The binder covered a largely helical surface of an XRE family transcriptional regulator from Bacillota, where a small patch of valine, alanine and histidine lay among charged side chains and polar loops. The binder was an antibody Fv. All structures and binding outcomes were predicted by computation, and none was measured.

Target sequence: MYLNKEKIKELMQVKAGGNYHEFARQLRIDVAQLHRVLNTQAKAGPKLLGCFMRYCQDNGLDFKQYIFLEEPLHVCNSSQTTVLDTGTEGK

Starting binder: VH: EVQLQQSGPELVKPGASVKMSCKASGYTFTSYELNWVKQSHGKSLEWIGRIVPSSGKTFYNQKFKGKATLTVDKSSRTAHMELRSLTSADSALYFCVRFSGDDSPDTDYWGQGTTVTVSS VL: DILLTQSPAILSVSPGERVSFSCRASQSLDKLLHWYQQRTNGSPRLVIKYANELVSGIPSRFSGSGSGTDFTLSINSVESEDIADYYCQQDSNSPKTFGGGTKLEIK

Heavy- and light-chain residues carry the prefixes H: and L:, target residues carry none, and numbering is sequential along each chain. Initially, the light chain lay over Val31, Ala32 and His35, while the heavy chain formed salt bridges with Lys9 and Glu10. Each round modified the best design so far, called the template.

## Round 1: CDR-L1 and CDR-L3

Versus the starting template, L:Leu32→Ile/L:Asn93→Gln was predicted to bind better and was carried forward. The pose shifted. Isoleucine retained the leucine's contacts with Val31 and His35 but exchanged Tyr20 for Ala32, suggesting that its branching suited this small hydrophobic patch. The longer glutamine hydrogen-bonded to the Gly17 backbone instead of Asn19. Neither swap could be credited alone.

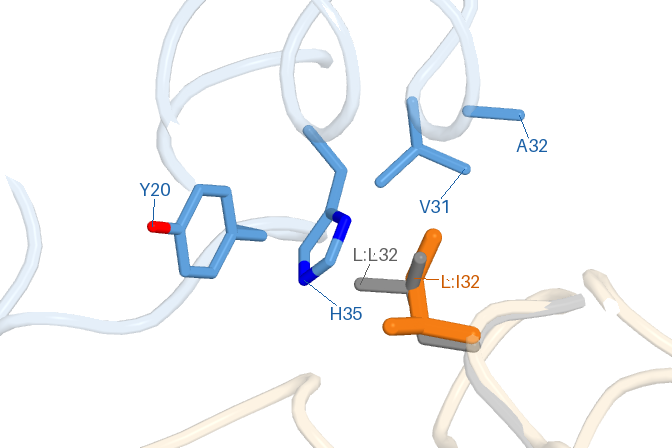
L:Leu32→Ile beside Tyr20, Val31, Ala32 and His35, with the old side chain gray, the new one orange and target residues blue. These views use one predicted model apiece and draw its polar contacts as dashes; the text counts only contacts that most of the models share.

## Round 2: CDR-H3

The computed effect of H:Ser100→Thr/H:Gly101→Leu on binding was positive, and both swaps entered the template. Threonine lost the serine's faint contacts, while leucine grazed His35, Asn39 and Thr40, near where glycine had brushed Thr40 and Gln41. The benefit may have come from a shift in pose: H:Asp102 bonded to the Gln41 backbone and H:Phe59 met Glu10, although H:Ser31 and H:Tyr32 left Gln41 and the H:Lys57 salt bridge to Glu10 gave way to packing.

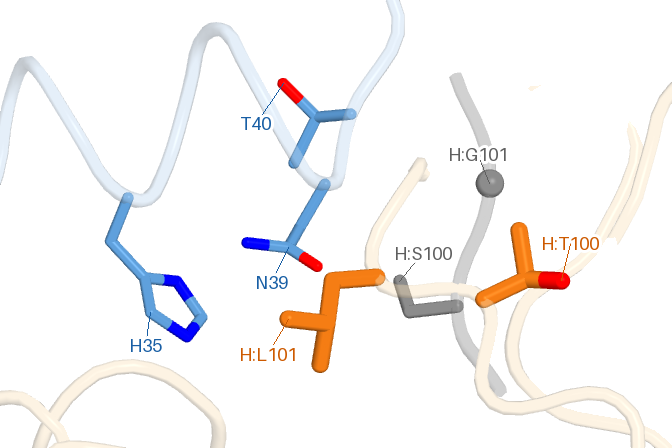
H:Ser100→Thr/H:Gly101→Leu near His35, Asn39 and Thr40, with the old binder superimposed on the new pose.

## Round 3: CDR-L1 and CDR-L3

The binder bearing L:Asp30→Asn/L:Ser92→Ala was predicted to hold the target about as well as the template, which was retained. Asparagine still rested on Val31 and removed a negative charge beside the target's Asp30. Alanine preserved the backbone hydrogen bond to Tyr20, which involves no side chain. Changes elsewhere, including a lost salt bridge between H:Arg50 and Glu6, may have offset any electrostatic relief.

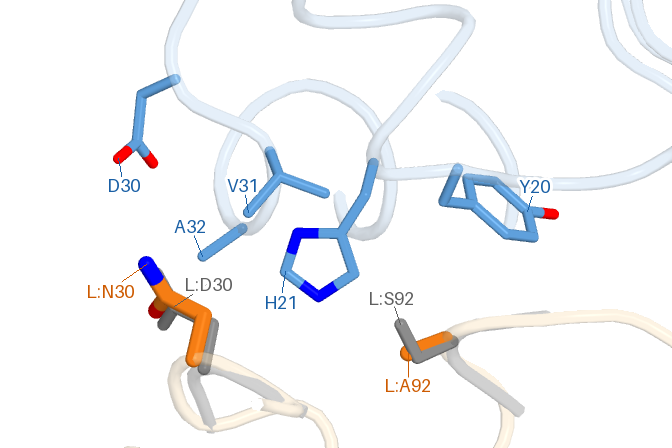
L:Asp30→Asn/L:Ser92→Ala beside target residues Tyr20, His21, Asp30 and Val31.

## Round 4: CDR-H2

Swapping in H:Ser55→Lys/H:Lys57→Asn left predicted binding about the same, and the template stood. H:Lys57 had lain against Glu10, whereas H:Ser55 had no steady contact. Both replacements only skimmed Glu10, so the positive charge may simply have moved to a comparable site.

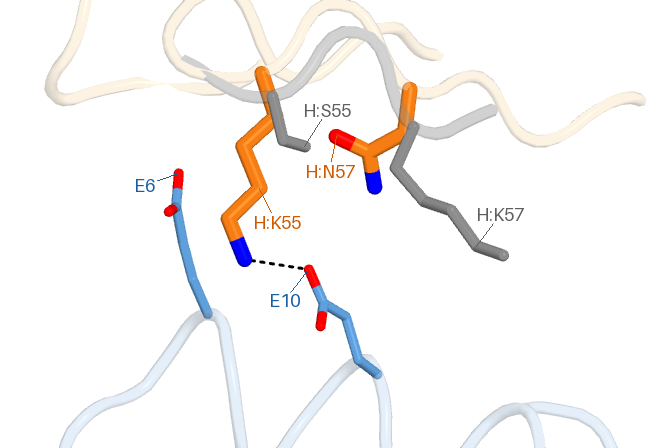
H:Ser55→Lys/H:Lys57→Asn near Glu6 and Glu10.

## Round 5: CDR-H1 and CDR-L3

Relative to the template, H:Glu33→Ile/L:Gln93→Ser was predicted to bind far worse and was discarded. Uncharged isoleucine could not replace the glutamate's salt bridge to Lys9. The pose moved, and H:Arg50 lost its bridge to Glu6. Serine hydrogen-bonded to Asn19, where glutamine had packed. Losing the Lys9 pairing was a plausible cause, though it was not isolated.

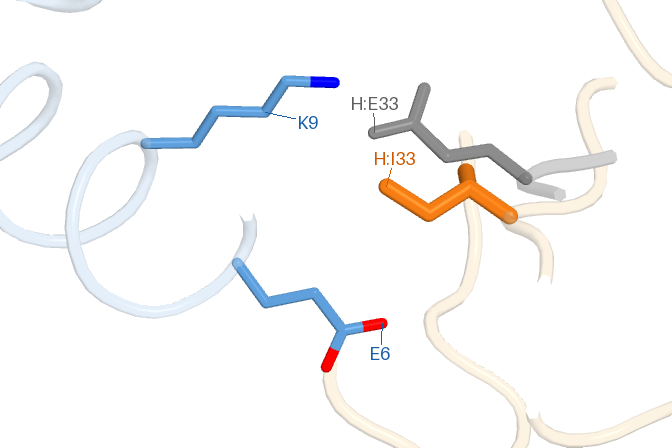
H:Glu33→Ile beside Glu6 and Lys9.

## Round 6: CDR-H1 and CDR-L2

For H:Glu33→Asp/L:Tyr50→Phe, the computed effect on binding was strongly negative, and the template was kept. The complex could not be modelled reliably, leaving the new contacts unknown. Aspartate may have been too short to reach Lys9, and phenylalanine lacked the hydroxyl with which tyrosine presumably bonded to His35.

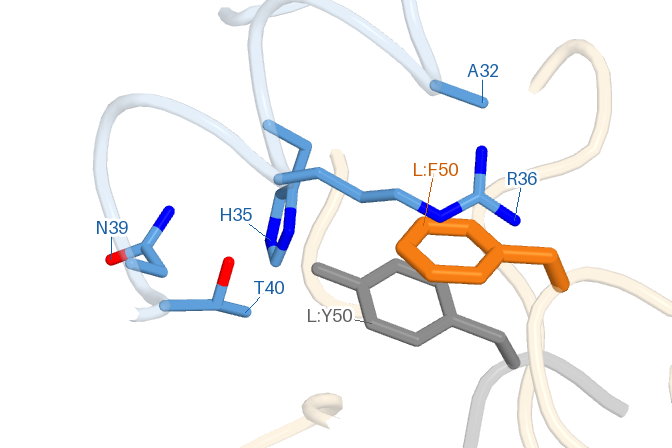
L:Tyr50→Phe with Ala32, His35, Arg36, Asn39 and Thr40.

## Round 7: CDR-H2 and CDR-L3

The binder carrying H:Ser55→Lys/L:Lys96→Pro was predicted to grip the target better and became the template. Neither position made steady target contact before or after. Elsewhere, L:Ile32 gained contact with Ala32, L:Ser92 with His21 and the L:Asp91 backbone with His35, while H:Arg50 lost its bridge to Glu6 and its proximity to the like-charged Lys9. Proline may have stiffened CDR-L3 favorably, but its effect was not separated from the lysine's.

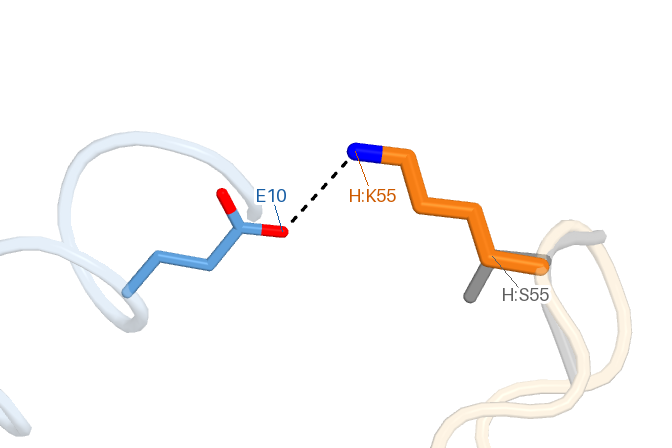
H:Ser55→Lys and Glu10, with the old binder overlaid on the new pose.

## Round 8: CDR-L1 and CDR-L3

Introducing L:Ile32→Gln/L:Ser92→Leu gave a much weaker predicted binder, which was dropped. Polar glutamine stayed against Ala32 and His35 but lost Val31. Leucine kept the backbone bond to Tyr20 but, lacking a hydroxyl, gave up the hydrogen bond to His21. Each swap apparently mismatched the polarity of its site.

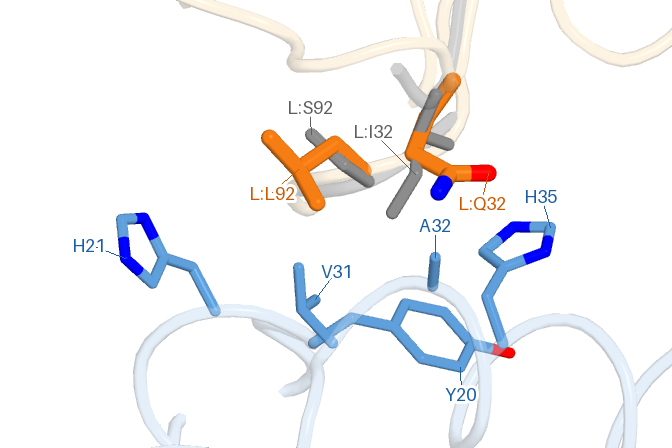
L:Ile32→Gln/L:Ser92→Leu beside Tyr20, His21, Val31, Ala32 and His35.

## Round 9: CDR-L1 and CDR-L3

Against the template, L:Ile32→Leu/L:Gln93→Gly was expected to bind far worse and was rejected. Leucine again touched Tyr20 instead of Ala32, and glycine reduced the packing against Asn19 to a glancing contact. The pose shifted, and L:Asp91 lost its backbone bond to His35. As in round 1, isoleucine with glutamine appeared the better-fitting combination.

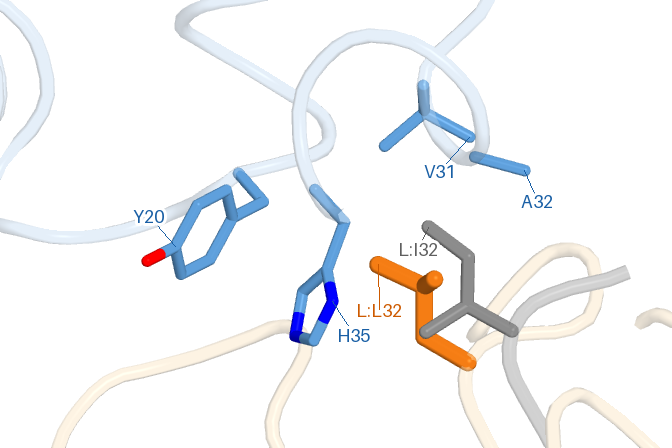
L:Ile32→Leu among Tyr20, Val31, Ala32 and His35.

## Round 10: CDR-L1

The computed outcome of L:Ser28→Thr/L:Asp30→Arg was negative for binding, so neither swap was kept. Arginine stayed on Val31 and replaced a like-charge pairing with a salt bridge to the target's Asp30, while threonine lost the serine's light contact with His21. These contacts did not explain the decline, though an accompanying shift in pose may have contributed.

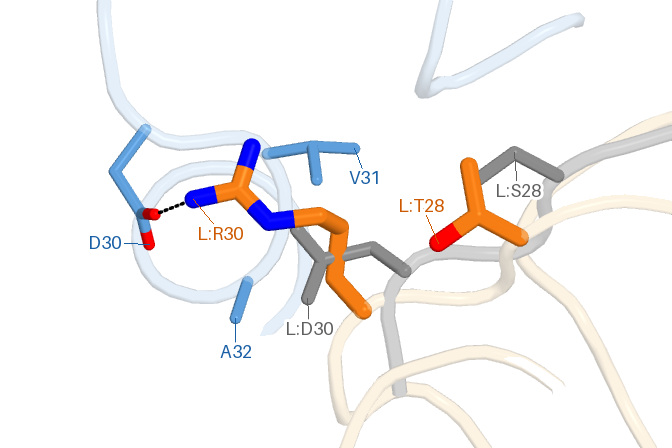
L:Ser28→Thr/L:Asp30→Arg near target residues Asp30, Val31 and Ala32.

## Round 11: CDR-H3 and CDR-L3

With H:Leu101→Trp/L:Asp91→Glu, the binder was predicted to adhere far less well than the template and was set aside. Tryptophan pressed against Thr40, which leucine had only grazed. Glutamate still hydrogen-bonded to His35 but lost the backbone bond to it, and L:Ser92 lost its bond to His21. The larger side chains may have crowded this region.

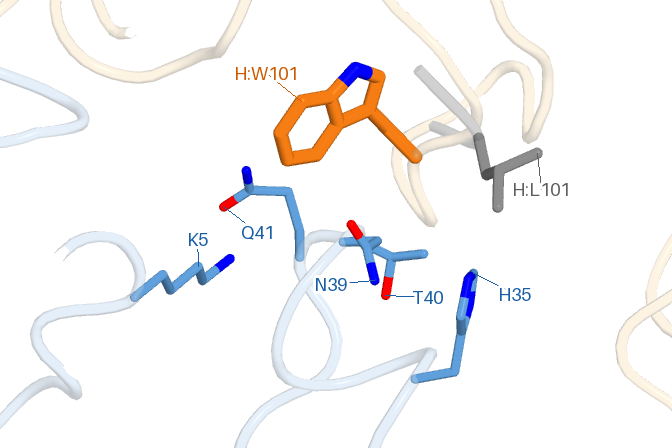
H:Leu101→Trp with His35, Asn39, Thr40 and Gln41.

## Round 12: CDR-H3 and CDR-L3

Swapping in H:Leu101→Ile/L:Gln93→Gly weakened predicted binding, and the template remained. Isoleucine gained a backbone hydrogen bond to Asn39, and L:Ser94 settled against Gly18, but glycine again scarcely reached Asn19. Both designs containing L:Gly93 fared worse, suggesting that a side chain was useful there.

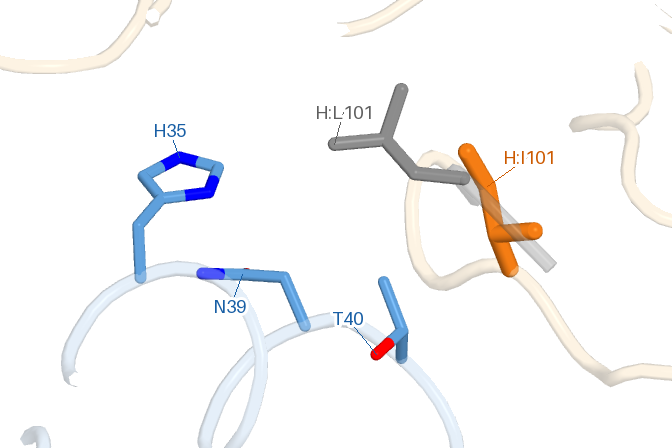
H:Leu101→Ile beside His35, Asn39 and Thr40.

## Round 13: CDR-H3 and CDR-L1

Versus the template, H:Leu101→Trp/L:Ser28→Asn was modelled as binding far worse and was not adopted. Where contacts had been faint, tryptophan lay against His35 and Asn39, and L:Asn28 made a backbone hydrogen bond to His21. These gains left the result unexplained, but together with round 11 it suggested that tryptophan was too bulky here.

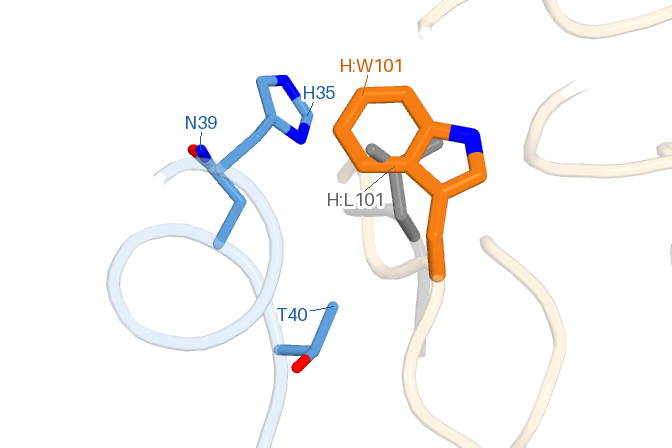
H:Leu101→Trp beside His35, Asn39 and Thr40.

## Round 14: CDR-L3

The calculated effect of L:Asp91→Ser/L:Ser94→Ala on binding was strongly negative, and the pair was discarded. Serine preserved the hydrogen bonding to His35, and alanine, like its predecessor, brushed Gly18. L:Ile32 lost Ala32, while L:Ser28 gained a backbone bond to His21. Such modest changes hardly explained the loss, so the aspartate's charge may have mattered.

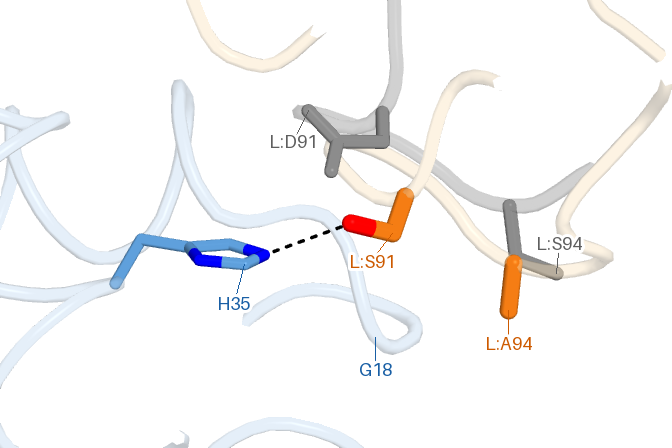
L:Asp91→Ser/L:Ser94→Ala with Gly18 and His35.

## Round 15: CDR-H3

The binder bearing H:Ser104→Lys/H:Asp108→Ser was predicted to hold the target better and replaced the template. Neither position contacted the target steadily in either design. New backbone hydrogen bonds joined L:Ser28 to His21 and L:Ser94 to Gly18, so the benefit was probably indirect, perhaps through loop shape or overall charge.

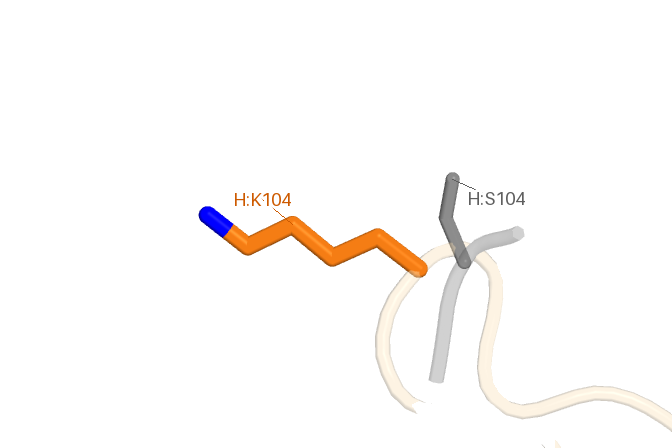
H:Ser104→Lys, with the old binder superimposed on the new pose and no target residue close enough to draw.

## Final design

Round 15 gave the best design, combining the swaps of rounds 1, 2, 7 and 15. It was predicted to bind far better than the starting binder, with a confidently modelled interface.

Final binder: VH: EVQLQQSGPELVKPGASVKMSCKASGYTFTSYELNWVKQSHGKSLEWIGRIVPSKGKTFYNQKFKGKATLTVDKSSRTAHMELRSLTSADSALYFCVRFTLDDKPDTSYWGQGTTVTVSS VL: DILLTQSPAILSVSPGERVSFSCRASQSLDKILHWYQQRTNGSPRLVIKYANELVSGIPSRFSGSGSGTDFTLSINSVESEDIADYYCQQDSQSPPTFGGGTKLEIK

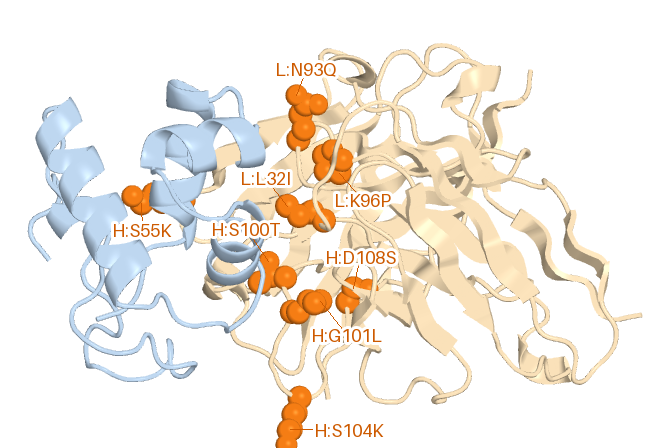
The final complex, with the target pale blue, the binder pale orange and side chains that differ from the start as orange spheres.

## What the predictions favored

At the center, the predictions favored hydrophobic, β-branched L:Ile32 against Val31, Ala32 and His35, with L:Tyr50 and the short, acidic L:Asp91 hydrogen-bonding to His35. Alongside, small L:Ser92 engaged Tyr20 and His21, and L:Gln93 had the length to rest on Asn19. Acidic side chains met the target's basic ones, H:Glu33 at Lys9 and the unvaried L:Glu53 at Arg36. Medium-sized, aliphatic H:Leu101 suited the stretch from Asn39 to Gln41.

Disfavored designs carried tryptophan at H:101, glycine at L:93, glutamine at L:32, or replacements for H:Glu33, L:Tyr50 or L:Asp91. Because all swaps came in pairs, these preferences remained inferences. An added salt bridge or closer packing did not guarantee better predicted binding, whereas some loop swaps without steady target contact improved it.